# Fitting a minibinder to very short patch repair endonuclease

A tryptophan on a loop, next to a phenylalanine, is the landmark of this site on very short patch repair endonuclease. A nearby target helix presents another aromatic pair and a lysine. The 91-residue binder faces them mainly with its third and fourth helices.

Target sequence: MIDTLSPEQRSERMARIRGRDTKPELSIRKALHARGFRYRLHDKRLPGKPDLVFPSRRKIVFVHGCFWHMHGDACALARMPKSNLDFWRAKLEGNRTRDAMKLEQLGAMGWKVLVVWECELRDMESVLTRLMTFLNEDAGEMK

Starting binder: GSKRALRKLKRIMKKLPKKTRRKVERLVRRFIRKVYKAKIKDIKKLFKKYFDKIEKTFDDNGISEDLGRKVLFAFTDLEEALKKEREAAAQ

In silico complex, binder last:
């Protein structure tokens, strides 16, 4: 089965695109939509308001901005600002802790979760391969 | 100073969609008014309150993380400049 946007999700997606700057999430959404995948956007009823929810597959994809989710010191897109470091470090460490809690909660609810980082989008082909493999795997497959 | 920091913040905010920009501009103006009335020791708490309001506004309106980051960086620079000016005036 191929996941596609519902009419309501499609309308919400277009409104968000028109109202803001380009996001890494948009690149992934366009590629998945072109391949016929169905998904919900930013489901508020789930921990973390996941970026992409594939209900029929019981799968979730987060697209993390590298700065806001503290990808790591080795990531150029996660570079800390030159001023207000104590404030920013506390803020970002709090985000990382909450991210970990939300992933744990979603796992406990039976969701499979994949995280895609902003910096990985430089190689969109590799990201799409990972997404396709992830989305096409059977949930709970025991092979 | 604070004038330079505010000009930079305003320039970056022009990249926001109109509705979001207007709401964030109102939040920034209100923050500045409250900073002039607050005790120096309370400015950090006031800053956190308005930072969170601006961040929520971005989340609610789907603003990209990159643009939101740039605005919030400039907002933190504005707070630091205002605080330094308040501290210098208290000498």

All structures and binding outcomes here are computed, and none comes from an experiment. Mutations are always in the binder, and each design is compared with its parent, the best design so far.

## The aromatic patch and its polar rim

Q: Binder Leu72 rests against target Trp68 and Trp88, and its helix 4 neighbour Glu80 hydrogen-bonds to target Asn84. Does L72K with E80K gain or lose affinity?

A: It loses a great deal of predicted affinity, and no reliable pose emerges. Burying a charge between tryptophans is probably costly, though losing Glu80 may also matter.

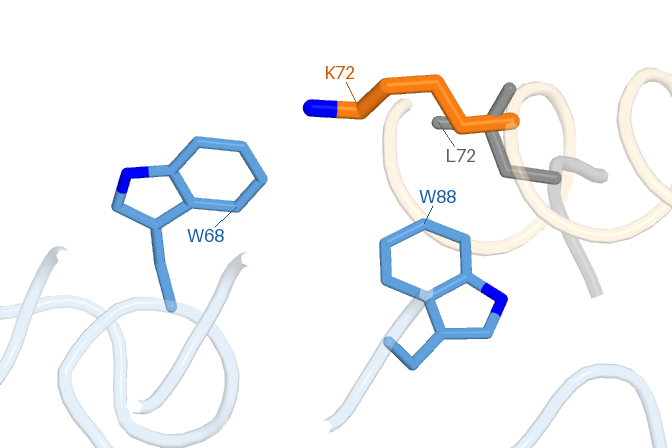
L72K beside target Trp68 and Trp88, with the old side chain gray, the new one orange and target residues blue. Only one of the repeated predictions is pictured each time, with dashes for its possible hydrogen bonds; some don't hold up in repeat predictions, and the text doesn't count them.

Q: Binder Glu55, on helix 3, forms a salt bridge with target Lys91, while binder loop residue Ile63 grazes target Gly19 and Lys23. Are E55W and I63M worth keeping?

A: No, predicted binding declines. The new tryptophan lies against target Trp68 and Lys91, and the methionine finds no steady partner. The binder shifts, its Asp52 taking over the bridge, and loses hydrogen bonds to target Ser83 and Asn84, which may outweigh the added packing.

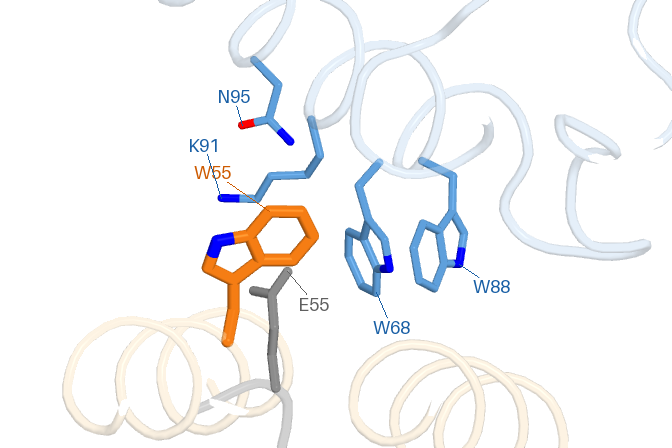
E55W with target Trp68, Trp88, Lys91 and Asn95.

Q: Binder Phe51, on helix 3, nestles against target Phe87, Trp88 and Lys91, and binder Glu79 brushes target Asn84. Do F51T and E79P tend to improve or spoil binding?

A: They tend to spoil it, as modelled. Threonine keeps the aromatic contacts but misses target Lys91, and the pose moves. A smaller side chain and a proline straining helix 4 are both plausible causes.

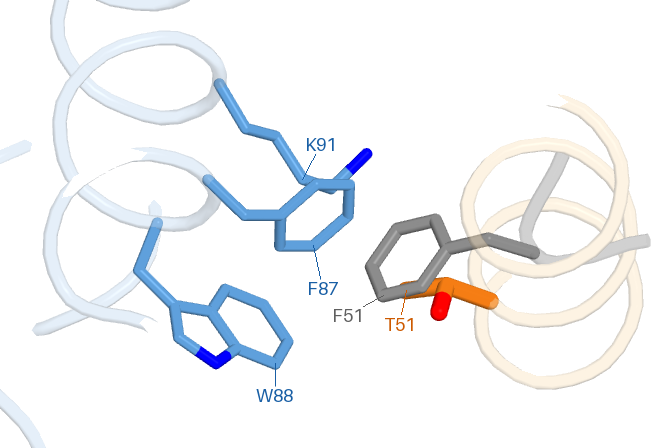
F51T with target Phe87, Trp88 and Lys91.

Q: Binder Phe73, on helix 4, touches target Phe67, Pro81 and Trp88, and binder Asp77 hydrogen-bonds to target Ser83. Could F73Y with D77K give a tighter hold?

A: No, the predicted hold is looser, with no dependable pose. Lysine cannot accept a hydrogen bond as aspartate does, and tyrosine's hydroxyl may fit poorly among nonpolar neighbours.

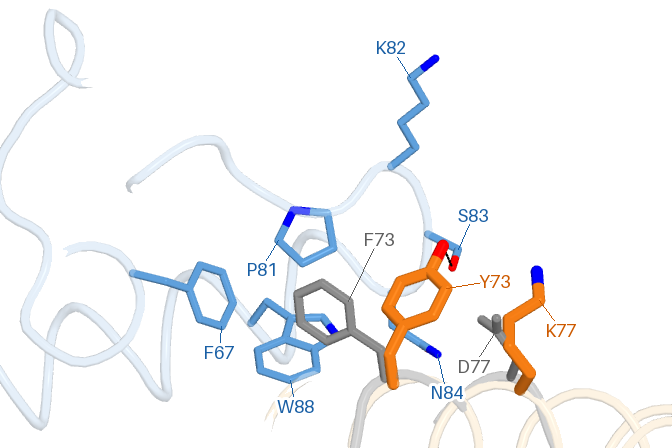
F73Y and D77K with target Phe67, Pro81, Ser83 and Trp88.

Q: Binder Glu65, on helix 4, hydrogen-bonds to the target's Gly65 backbone and contacts its Trp68, while binder Phe51 covers target Phe87, Trp88 and Lys91. Does F51P with E65S gain or lose affinity?

A: It loses predicted affinity. In a shifted pose, serine hydrogen-bonds to target Trp68, but proline reaches only target Phe87. Proline probably sacrifices packing and disturbs helix 3, although the lost bond to target Gly65 could contribute.

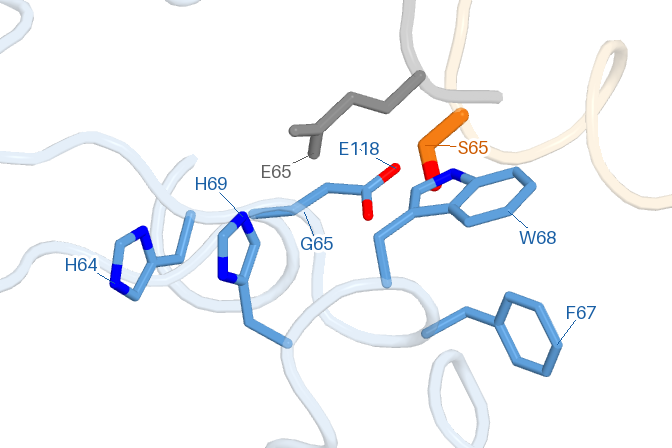
E65S with target Gly65, Trp68 and His69.

## Along helix 4

Q: Binder Arg69 lies across target Phe67 and Trp68, and binder Thr76 meets target Asn84 and Phe87. Would R69V and T76I be worth adopting?

A: No, computed binding falls sharply, and the binder cannot be placed with confidence. Valine may be too short to cover the rings, and isoleucine lacks threonine's hydroxyl beside a polar residue.

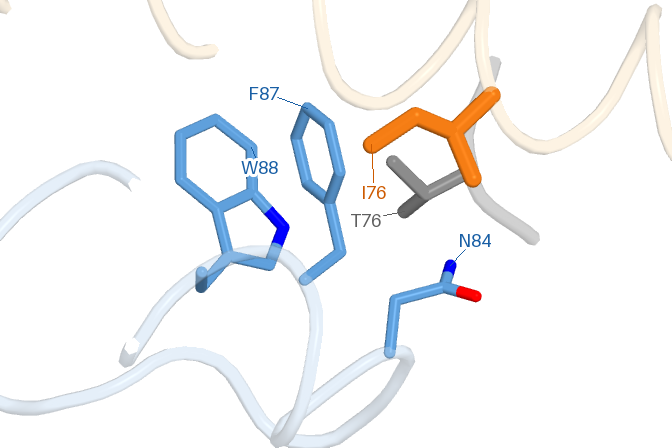
T76I with target Asn84, Phe87 and Trp88.

Q: Binder Phe73 sits against target Phe67, Pro81 and Trp88, and binder Thr76 against target Asn84 and Phe87. Does F73M with T76I improve or spoil binding?

A: It is predicted to spoil it. With no trustworthy pose, contacts cannot show whether the flexible methionine or the bulkier isoleucine is responsible.

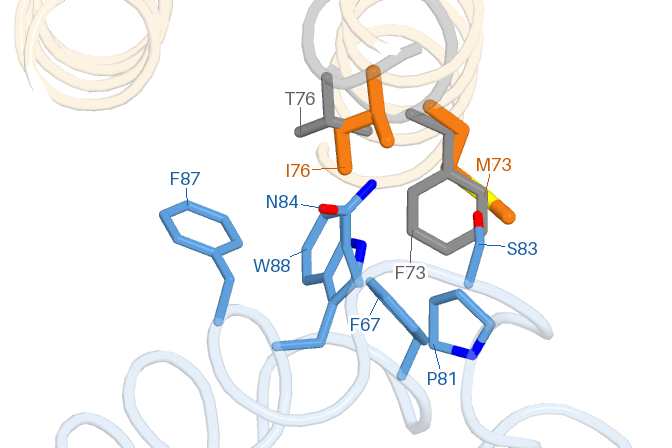
T76I and F73M with target Phe67, Pro81, Asn84, Phe87 and Trp88.

Q: Could F73I with T76I, replacing the same residues at the same contacts, tighten the hold?

A: No, the modelled hold loosens, and the pose is again uncertain. Every design carrying T76I falls behind, suggesting that this position prefers a small polar side chain, but the mutation is never tested alone.

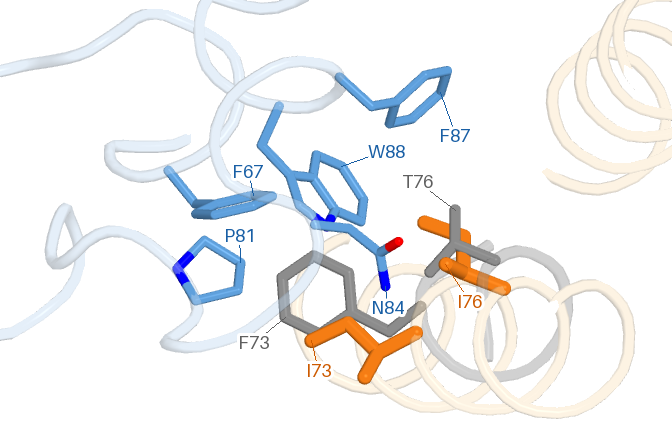
T76I and F73I with target Phe67, Pro81, Asn84, Phe87 and Trp88.

Q: Binder Arg69 leans on target Phe67 and Trp68, and binder Glu79 just reaches target Asn84. Does R69I with E79Q gain or lose affinity?

A: It gains predicted affinity and becomes the parent. Isoleucine keeps both aromatic partners, glutamine still only skims target Asn84, and a shift brings binder Phe51 and Glu55 onto target Trp68. A compact hydrophobic side chain may suit these rings better than arginine, though the two mutations' effects cannot be separated.

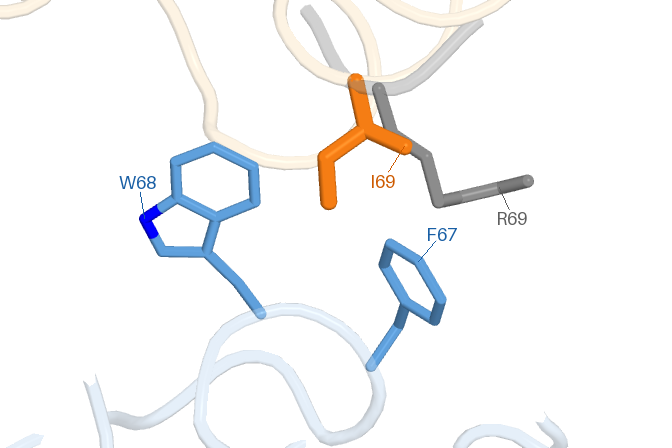
R69I with target Phe67 and Trp68.

## Around the target's tryptophans

Q: Binder Glu65 now touches target Trp68 and hydrogen-bonds to the target's His69 and Gly65 backbone. Binder Phe73 still meets target Phe67, Pro81 and Trp88. Are E65F and F73M worth keeping?

A: Not especially; predicted binding barely changes, so the parent stays. Methionine keeps the old partners, while the new phenylalanine, in a shifted pose, contacts target Lys23, Pro24, His64, Gly65 and Glu118. This packing and new polar links to target Asp21 and Lys23 may simply offset the lost hydrogen bonds.

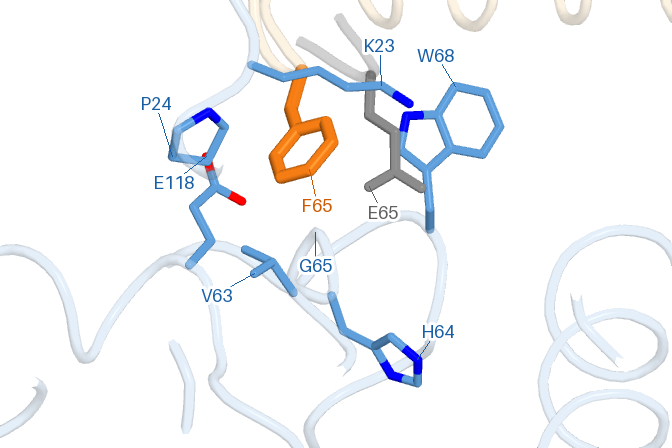
E65F with target Lys23, Pro24, His64, Gly65 and Glu118.

Q: Binder Asn61, on helix 3, has no steady target contact, and binder Leu72 presses on target Trp68. Do N61E and L72V tend to help or harm binding?

A: They tend to harm it in the prediction. Valine touches target Trp68 and Trp88, but binder Ile69 slips off the former. That may be the cost, though several polar contacts appear, so the contacts give no clear explanation.

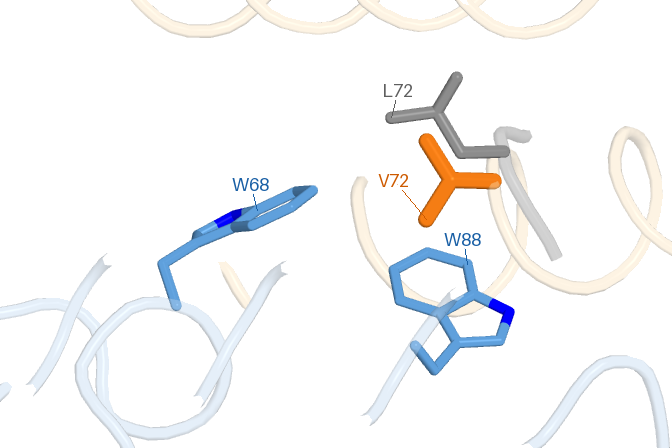
L72V with target Trp68 and Trp88.

Q: Binder Lys48, on helix 3, lacks a steady partner, while binder Glu55 touches target Trp68 and pairs with target Lys91. Could K48Y with E55M strengthen the hold?

A: No, a weaker hold is expected. The pose moves, with tyrosine on target Phe87 and methionine on target Trp68. Nonpolar contact apparently fails to replace the salt bridge.

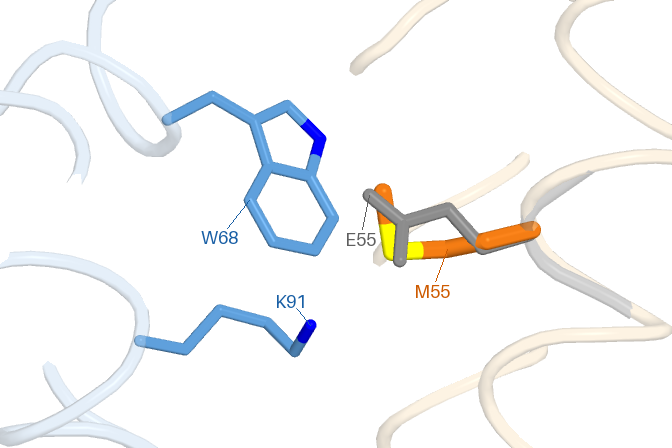
E55M with target Trp68 and Lys91, the old binder laid onto the new pose.

Q: Binder loop residue Pro17 now makes no lasting contact, whereas binder Phe51 touches target Trp68, Phe87, Trp88 and Lys91. Does P17L with F51E gain or lose affinity?

A: Predicted affinity drops steeply, leaving no credible pose. The likelier cause is the exchange of a ring for a charge within the aromatic cluster.

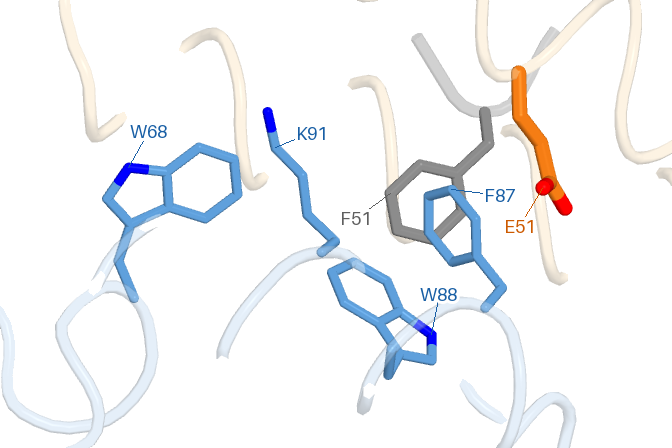
F51E with target Trp68, Phe87, Trp88 and Lys91.

Q: Would P17L, at that same unengaged position, be worth adopting with L72P, which replaces the leucine against target Trp68?

A: No, modelled binding is far poorer, and no pose is convincing. Proline probably disrupts helix 4 where it crosses the site, though P17L, shared with the previous design, cannot be excluded.

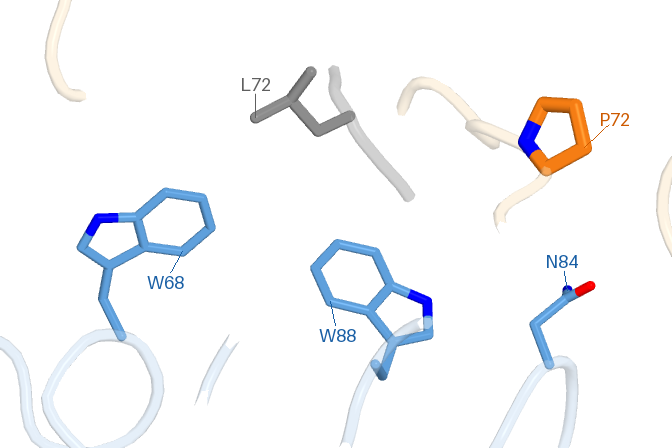
L72P laid onto the parent's pose, with target Trp68, Asn84 and Trp88.

## Helix 3 and the edges of the patch

Q: Binder Glu55 bridges to target Lys91 and rests on target Trp68, while binder Asn61 has no regular partner. Do E55D and N61L improve or spoil binding?

A: They spoil predicted binding. Aspartate scarcely reaches target Trp68 and makes no salt bridge. Length therefore seems to matter as well as charge, though the leucine's effect is unknown.

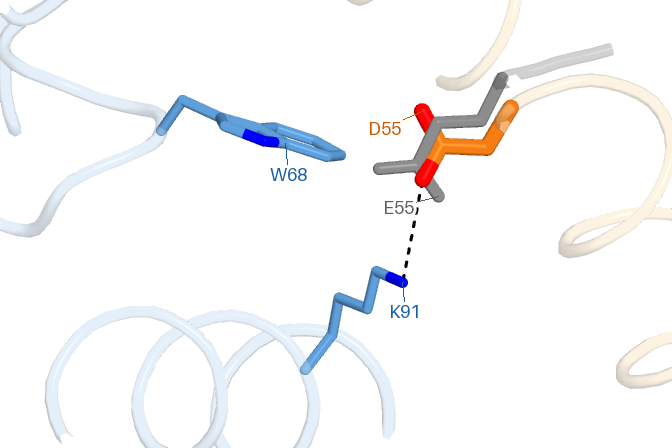
E55D with target Trp68 and Lys91.

Q: Binder Asn61 makes no consistent contact, and binder Phe73 lies against target Phe67, Pro81 and Trp88. Could N61G with F73M give a tighter hold?

A: Yes, the computed hold is tighter, and this becomes the parent. The pose shifts, and methionine keeps target Phe67 and Trp88 but leaves Pro81. Glycine has no steady partner, yet may ease the turn out of helix 3. Since F73M also appears in a poorer design and an unchanged one, its value may depend on its companions.

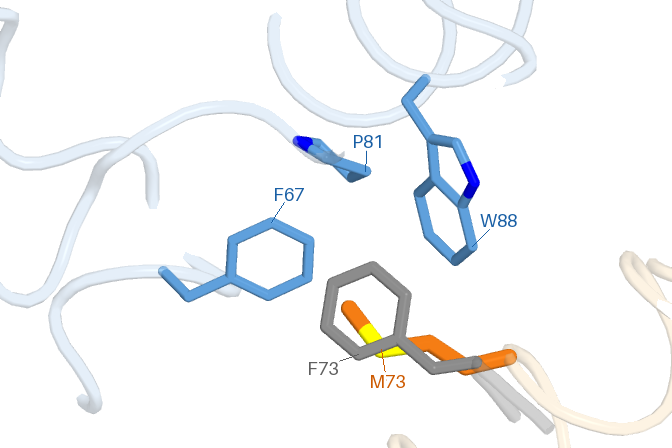
F73M with target Phe67, Pro81 and Trp88.

Q: Binder Tyr36, on helix 2, has no stable target contact, and binder Phe47, on helix 3, touches target Phe87. Does Y36N with F47L gain or lose affinity?

A: It gains predicted affinity, and both mutations are kept. Leucine stays on target Phe87, now joined by binder Lys48 and Thr76, and the threonine's backbone hydrogen-bonds to target Asn84. The smaller leucine may let its neighbours close in, though Y36N could act indirectly.

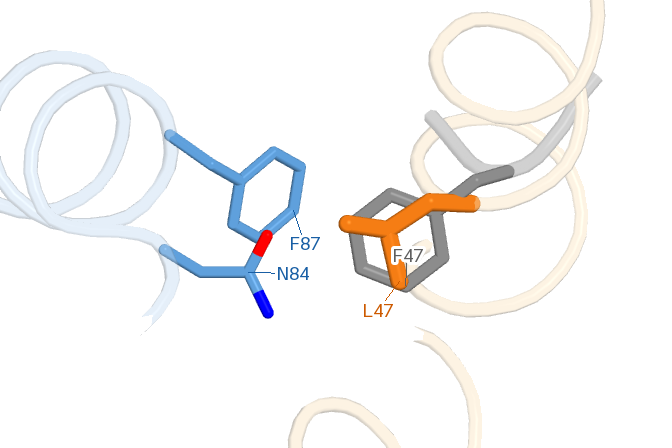
F47L with target Asn84 and Phe87.

## The whole interface

The best design carries Y36N, F47L, N61G, R69I, F73M and E79Q. It is predicted to bind far better than the start, with a confidently modelled interface.

Final binder: GSKRALRKLKRIMKKLPKKTRRKVERLVRRFIRKVNKAKIKDIKKLLKKYFDKIEKTFDDGGISEDLGIKVLMAFTDLQEALKKEREAAAQ

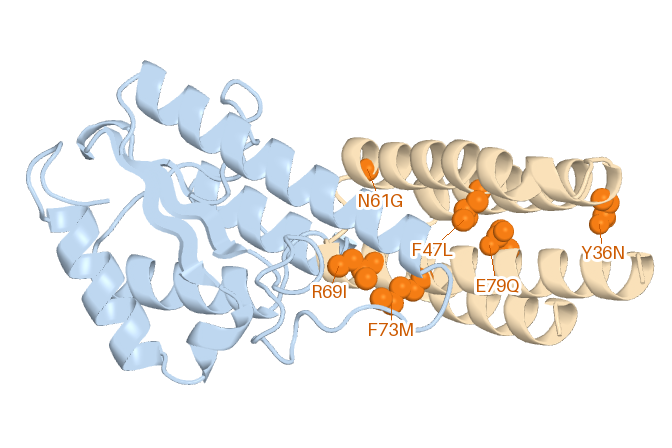
The final complex, target pale blue and binder pale orange, with side chains that differ from the start as orange spheres.

The predictions favor a hydrophobic face over target Phe67, Trp68, Phe87 and Trp88. Binder Phe51 and Leu72 form its centre, flanked by the nonaromatic Leu47, Ile69 and Met73.

Around that face, they favor polar side chains with suitable reach. Binder Glu55 pairs with target Lys91, and binder Thr76, Asp77 and Gln79 hydrogen-bond to target Trp88, Ser83 and Asn84, respectively. Binder Glu65 bonds to target Gly65 and His69, although one design tolerates phenylalanine there.

Because the mutations come in pairs, these preferences remain inferences. The predictions argue against charges or prolines at binder positions 51 and 72, against isoleucine at 76, and against shortening or neutralizing the glutamate at 55.